# Nanobody substitutions at the helical face of a Hyphomicrobiales toxin

The surface this nanobody covers on its target, a toxin from Hyphomicrobiales, is a helical face bordered by a strand. Tryptophan, leucine and isoleucine side chains give it a hydrophobic patch, with several acidic residues nearby. All structures and binding effects described here are computed predictions, not measurements.

Target sequence: MRFDGYQLTPLAEADLEEIWVYTLNEWSLEQANSYINNVIDAFEGLRDGSKRDRPTDIRSGYLKYAVGSHVIYFWEDANSLIVVRILHGRMDVGRYL

Starting nanobody: EVQLVESGGGVVQPGGSLRLSCAASGFTISRAFMYWYRQAAGIERELIASIFGNFEGAYVDSVKGRFTISRDNSENTMYLQMNSLRAEDTGLYYCASDRGFSSSVSPSSYKYWGQGTLVTVSS

The two are predicted to dock like this:
């Protein structure tokens, strides 16, 4: 089953912008845009069902998907994929969810 | 329906200036990744500038200090101010948008492109 669309919470929007800024400062504009495109492609793949998610240990109903060095945390609301956070894989997810 | 329409291209002498516009419809530019690309004859399109979120624009080295990307969210329009133009800046200039904070687009298209506007820098 696929979702009708995706959207990000305000916290996830901030997460995505921070990833772009960090990657831009550490590498290059081309590498930053390539990395962000991979994250956005993951949103679309989760939306259309081509990518497989996994349940979290943190809360019932949350799902996760790893892309690069980050993990996308999301859930379904009214046939929409809701991206809740995009956190670095080394972060303590309980502290931020 | 998503549309991007570039304008402002033209012929200019070396050292001159141009301002390109990219009018967007069908989505809100402040919630998307917005890009300027250019393509010289016989060369692949190259990314030259990006803007996203609340962050200031970012540039490739060849245009830093000469080009400025900006947007007017009330007009849903992105701009590229090009100063100190050189012959090697000649080419077709495209605006592009990627999906950002939300999407319901067709599976066959993840990026939107304008038709391009021609910039010619010659004496």
């Amino acid at each position: 089953m696929r979702f009708d669309g995706y959207q990000l919470t305000p916290l996830a929007e901030a997460d995505l912008e921070e990833i772009w800024v960090y990657t831009l400062n550490e590498w290059s504009l081309e590498q930053a845009n390539s990395y962000i495109n991979n994250v956005i492609d993951a949103f679309e793949g989760l939306r259309d069902g081509s990518k497989r998610d996994r349940p979290t240990d943190i809360r019932s109903g949350y799902l996760k998907y790893a892309v690069g060095s980050h993990v996308i945390y999301f859930w379904e609301d009214a046939n929409s994929l809701i991206v809740v956070r995009i956190l670095h894989g080394r972060m303590d997810v309980g502290r931020y969810l | 329906e998503v549309q991007l329409v570039e304008s402002g291209g033209g012929v200019v002498q070396p050292g001159g200036s141009l301002r390109l516009s990219c009018a967007a419809s069908g989505f809100t530019i402040s919630r998307a990744f917005m890009y300027w690309y250019r393509q010289a004859a016989g060369i692949e399109r190259e990314l030259i500038a990006s803007i996203f979120g609340n962050f200031e624009g970012a540039y490739v080295d060849s245009v830093k200090g000469r080009f400025t990307i900006s947007r007017d969210n009330s007009e849903n329009t992105m701009y590229l101010q090009m100063n100190s133009l050189r012959a090697e800046d000649t080419g077709l200039y495209y605006c592009a948008s990627d999906r950002g904070f939300s999407s319901s687009v067709s599976p066959s298209s993840y990026k939107y492109w304008g038709q391009g506007t021609l910039v010619t820098v010659s004496s």

Numbering is sequential along each chain, not by an antibody scheme. At the start, binder F33 in CDR1 and F52, F55 and A58 in CDR2 surround target W20, while CDR3 forms backbone hydrogen bonds with the strand at target Y6 and L8. Each step makes one substitution in the best design so far, and only improvements are carried forward.

## K111R

Binder K111, in CDR3, grazes target N37. With arginine in its place, predicted binding is equivalent to that of the best design so far. The arginine is just as marginal a contact, so exchanging one long, positive side chain for another probably changes little. K111 stays.

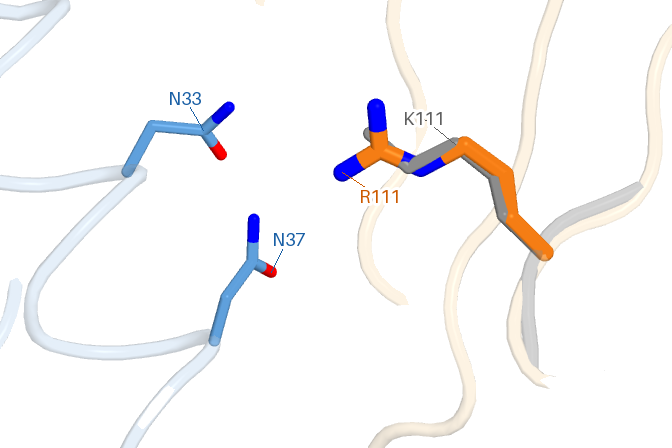
K111R beside target N33 and N37, with the old side chain gray, the new one orange and target residues blue. The close-ups each come from a single predicted structure, whose polar contacts are dashed; a bond that most other predictions lack is treated as absent in the text.

## R99K

In CDR3, binder R99 lies at the fringe of target I40 and E44. Predicted affinity after R99K stands level with that of the best design so far. Lysine finds no steady partner, binder S50 leaves target L29, and binder F101 loses its backbone hydrogen bond to target L8. These losses do not show in the outcome, and R99 remains.

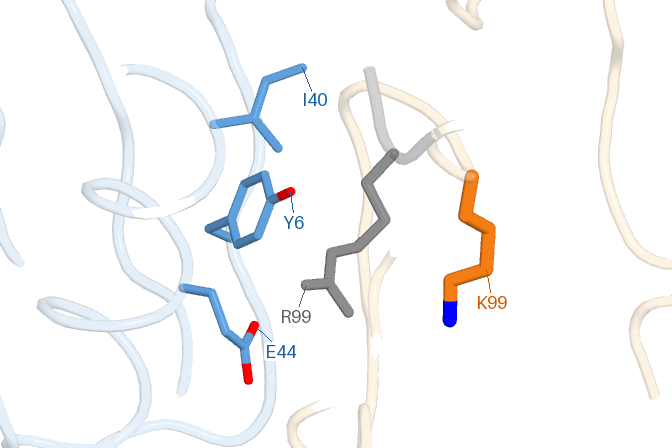
R99K with target Y6, I40 and E44.

## G53P

Binder G53, in CDR2, only skims target E17. In the G53P variant, modelled binding is about as strong as in the best design so far.

Proline also skims E17, but its neighbours shift. Binder F52 trades target L16 for I36, binder F101 reaches target E17, and binder S103 adds a hydrogen bond to the target Y6 backbone. Binder F33 and S50 lose target W20 and L29, respectively. The loop seems to accept a stiffer residue, with gains and losses perhaps cancelling. G53 is kept.

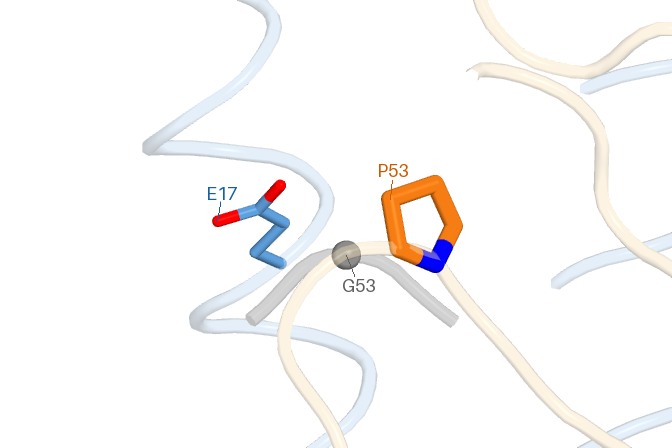
G53P next to target E17.

## R99H

This step replaces binder R99, with its faint contacts to target I40 and E44, by histidine. With R99H, recognition of the target is expected to continue essentially unaltered. The ring just brushes target Y6. Since lysine and the mostly neutral histidine both serve, this side chain probably contributes little. R99 stays.

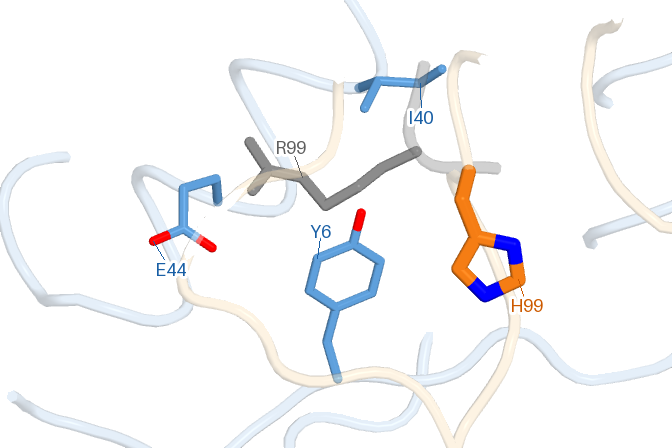
R99H with target Y6, I40 and E44.

## F52K

The ring of binder F52, in CDR2, rests against target L16, E17 and W20. Compared with the best design so far, F52K is predicted to bind worse. The variant cannot be placed reliably, so its contacts are unknown. A flexible, charged chain is probably a poor replacement for a broad nonpolar ring beside leucine and tryptophan. F52 is retained.

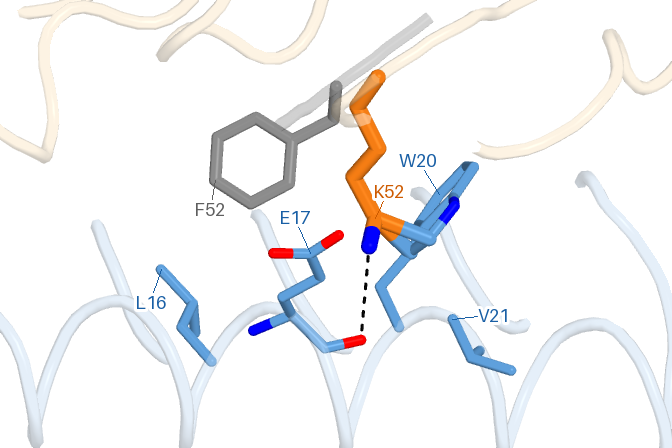
F52K among target L16, E17, W20 and V21.

## Y59W

Binder Y59, in CDR2, makes glancing contact with target L29. Computed affinity after Y59W is on a par with that of the best design so far. Tryptophan engages L29 no more closely, which suggests that the larger ring adds little buried surface. Y59 stays.

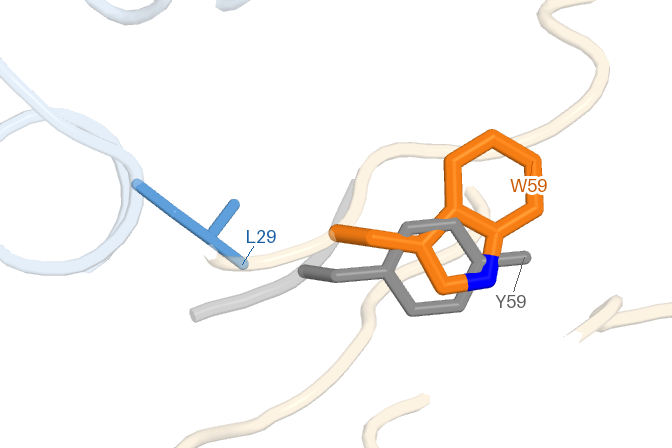
Y59W near target L29.

## V105A

In CDR3, binder V105 is only just within reach of target R47. The V105A variant is predicted to hold the target about as strongly as the best design so far does. Alanine settles against target D4, with a hydrogen bond between their backbones, and binder G100 gains a backbone hydrogen bond to target Y6. The smaller residue may let the loop shift, but the added contacts bring no clear benefit, and V105 remains.

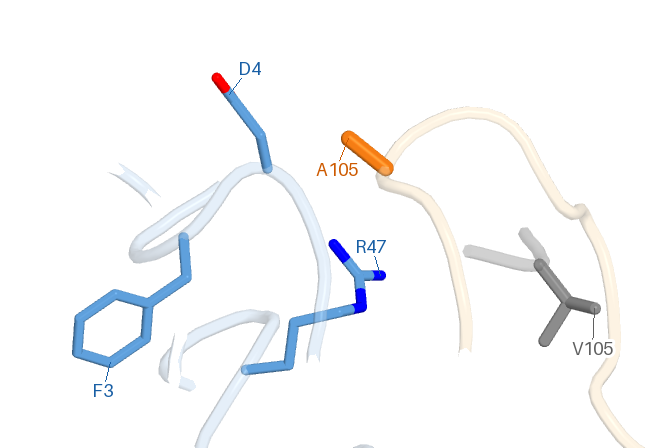
V105A with target F3, D4 and R47, the old binder laid onto the new pose.

## F101R

Binder F101, in CDR3, lies against target E13 and L16, and its backbone hydrogen-bonds to that of target L8. Should it become arginine, predicted recognition stays much the same. Arginine leans on target E13 and forms a salt bridge with it, while the L8 and L16 contacts disappear. The charge pair may offset those losses. F101 is kept.

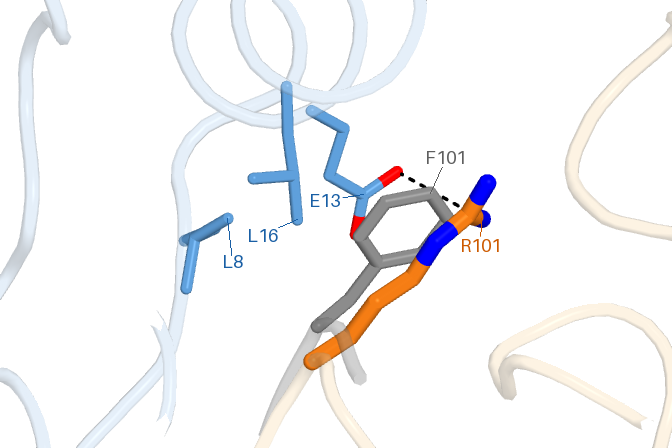
F101R with target L8, E13 and L16.

## D98Q

Binder D98, in CDR3, lightly touches target N37 and I40. Set against the best design so far, D98Q gives equivalent predicted binding. Glutamine hydrogen-bonds to N37 and lies along I40. Binder Y110 gains a hydrogen bond to target D41, while binder A58 loses target L29. New hydrogen bonds often just replace bonds to water, which may be the case here. D98 stays.

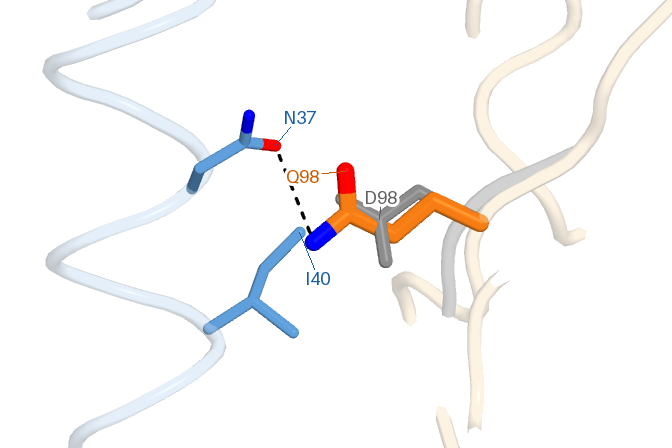
D98Q beside target N37 and I40.

## A58M

The methyl group of binder A58, in CDR2, nestles among target W20, L24 and L29. Predicted affinity after A58M falls below that of the best design so far. No dependable model of the complex emerges. Methionine suits nonpolar neighbours chemically, so the likelier problem is its length in a space that alanine already fills. A58 is retained.

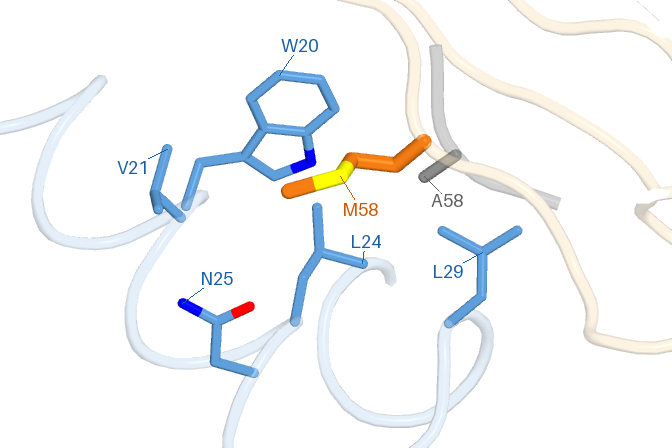
A58M among target W20, V21, L24, N25 and L29.

## S50F

Binder S50, also in CDR2, sits against target L29. In the S50F variant, computed binding is far weaker than in the best design so far. The binding position is too uncertain to assign contacts. A phenyl ring needs much more room than serine and may prevent the surfaces from closing together. S50 stays.

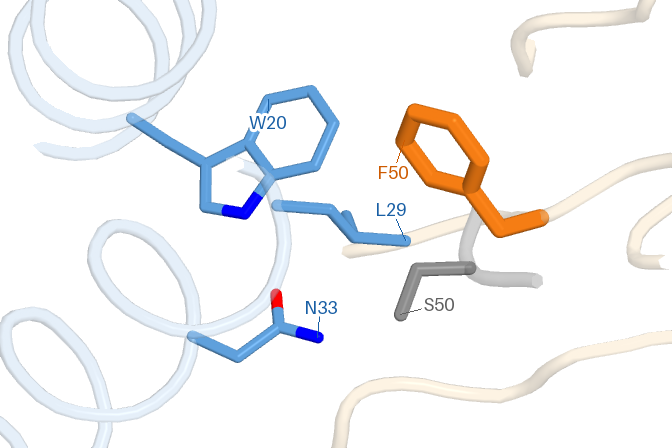
S50F with target W20, L29 and N33.

## F52D

Here aspartate replaces binder F52, the ring covering target L16, E17 and W20. With F52D, recognition is predicted to deteriorate sharply. The model offers no trustworthy arrangement. Like lysine, aspartate removes the ring, but it is also shorter and brings negative charge near target E17, which could explain the larger penalty. F52 remains.

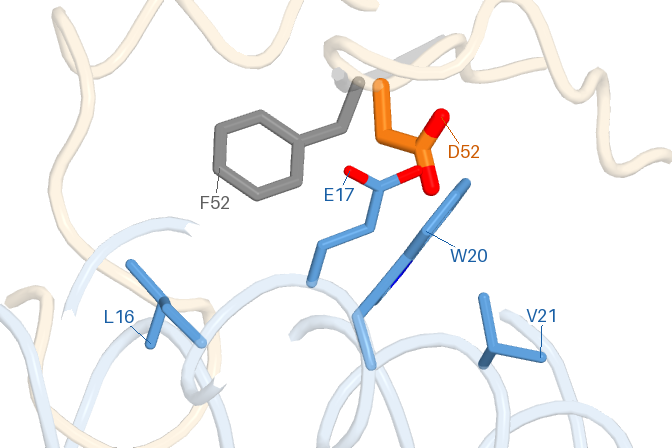
F52D laid onto the earlier design's pose, with target L16, E17, W20 and V21.

## R31E

Binder R31, in CDR1, forms a salt bridge with target E13. Reversing its charge with R31E leaves predicted binding comparable to that of the best design so far. Glutamate has no lasting target contact, and binder S103 gains a hydrogen bond to the target Y6 backbone. The salt bridge appears dispensable, perhaps because water screens it. R31 stays.

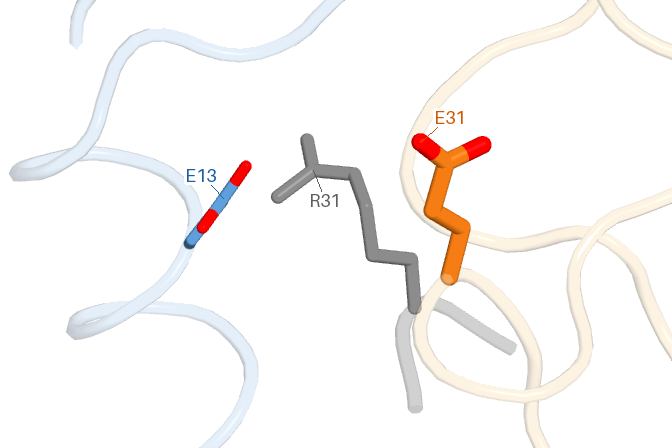
R31E near target E13.

## F101K

Lysine now replaces binder F101, which contacts target E13 and L16 and shares a backbone hydrogen bond with target L8. Modelled affinity after F101K stands far below that of the best design so far. The variant has no reliable placement.

Positive charge alone cannot be the cause, because arginine is tolerated. Arginine's flat end group may stand in for a ring better than lysine's compact charged tip, but there are no contacts to confirm this. F101 is kept.

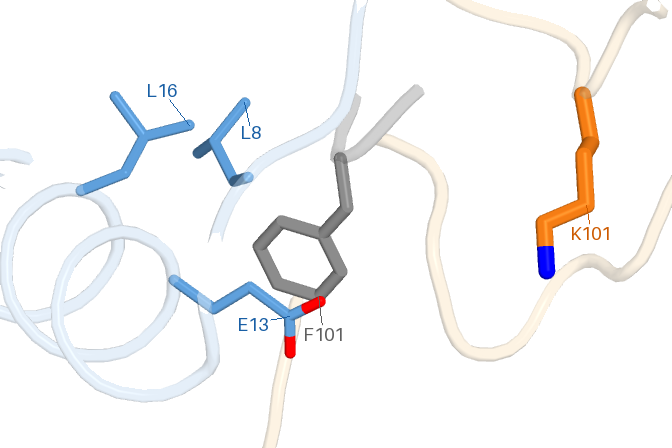
F101K laid onto the earlier design's pose, with target L8, E13 and L16.

## F101L

Leucine next replaces binder F101, beside target E13 and L16 and the backbone of target L8. In the F101L variant, predicted binding is stronger than in the best design so far.

Leucine keeps the backbone hydrogen bond and the E13 contact, and rests against L8 instead of L16. Binder G100 gains a backbone hydrogen bond to target Y6, while binder A58 loses target L29. A branched nonpolar side chain may fit between strand and helix better than a ring or a long charged chain. F101L is carried forward.

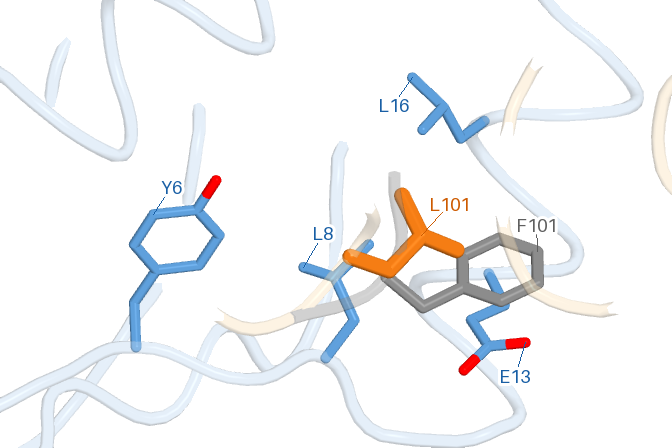
F101L with target Y6, L8, E13 and L16.

## G100P

In the design carrying F101L, binder G100 in CDR3 hydrogen-bonds through its backbone to target Y6. Should it become proline, recognition is expected to improve.

Proline preserves that bond, and neighbouring binder L101 gains contact with target I40, although binder R99 loses a salt bridge it makes with target E44 in the F101L design. Proline restricts the backbone where glycine leaves it free, so it may hold CDR3 nearer its bound shape. G100P is carried forward with F101L.

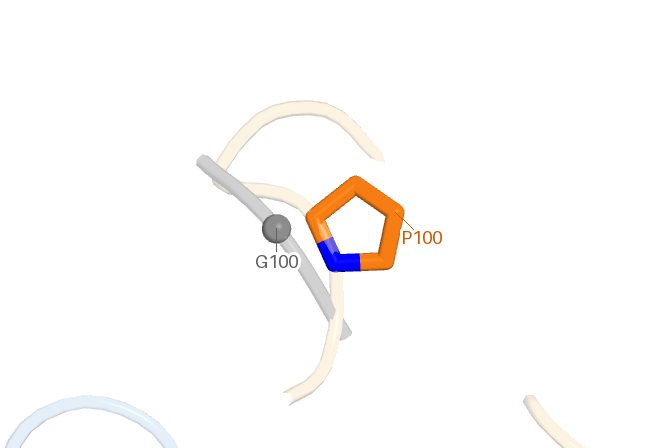
G100P, with no target residue close enough to be drawn.

## D98Y

With both substitutions in place, binder D98 rests on target I40. Relative to the best design so far, D98Y is computed to bind about equally well. Tyrosine spreads across target N37, I40 and D41 and hydrogen-bonds to D41. Binder V60 gains target L29, but binder Y110 loses target D41, so one tyrosine may simply take over from another. D98 stays.

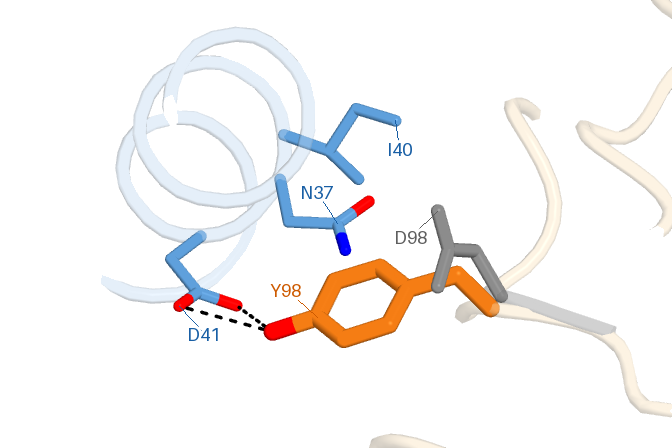
D98Y with target N37, I40 and D41.

## The design with G100P and F101L

The best design overall carries G100P and F101L. It is predicted to bind far better than the starting nanobody, with moderate confidence in the modelled interface.

Final nanobody: EVQLVESGGGVVQPGGSLRLSCAASGFTISRAFMYWYRQAAGIERELIASIFGNFEGAYVDSVKGRFTISRDNSENTMYLQMNSLRAEDTGLYYCASDRPLSSSVSPSSYKYWGQGTLVTVSS

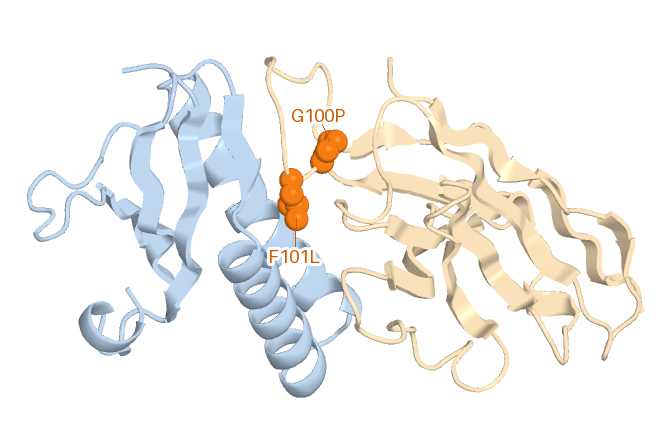
The whole final complex, with the target pale blue, the binder pale orange and side chains that differ from the start as orange spheres.

## What this target wants from a binder

The predictions favor close nonpolar cover around target W20, supplied by binder F33, F52 and F55. Of these, only F52 is varied, and its ring does better than a side chain of either charge. Binder S50 and A58 also touch W20 in the final model and appear to need small side chains.

Along the target strand, the predictions favor proline at binder position 100 and leucine at 101. In the final model, that leucine meets target L8, E13, L16 and I40, while the backbones of binder P100 and S103 hydrogen-bond to target Y6. The proline is tested only alongside the leucine.

The substitutions tried at binder positions 31, 53, 59, 98, 99, 105 and 111 leave predicted binding about the same, even when they add contacts. The changes to avoid, on these predictions, are charge at binder position 52, bulk at 50 or 58, and lysine at 101.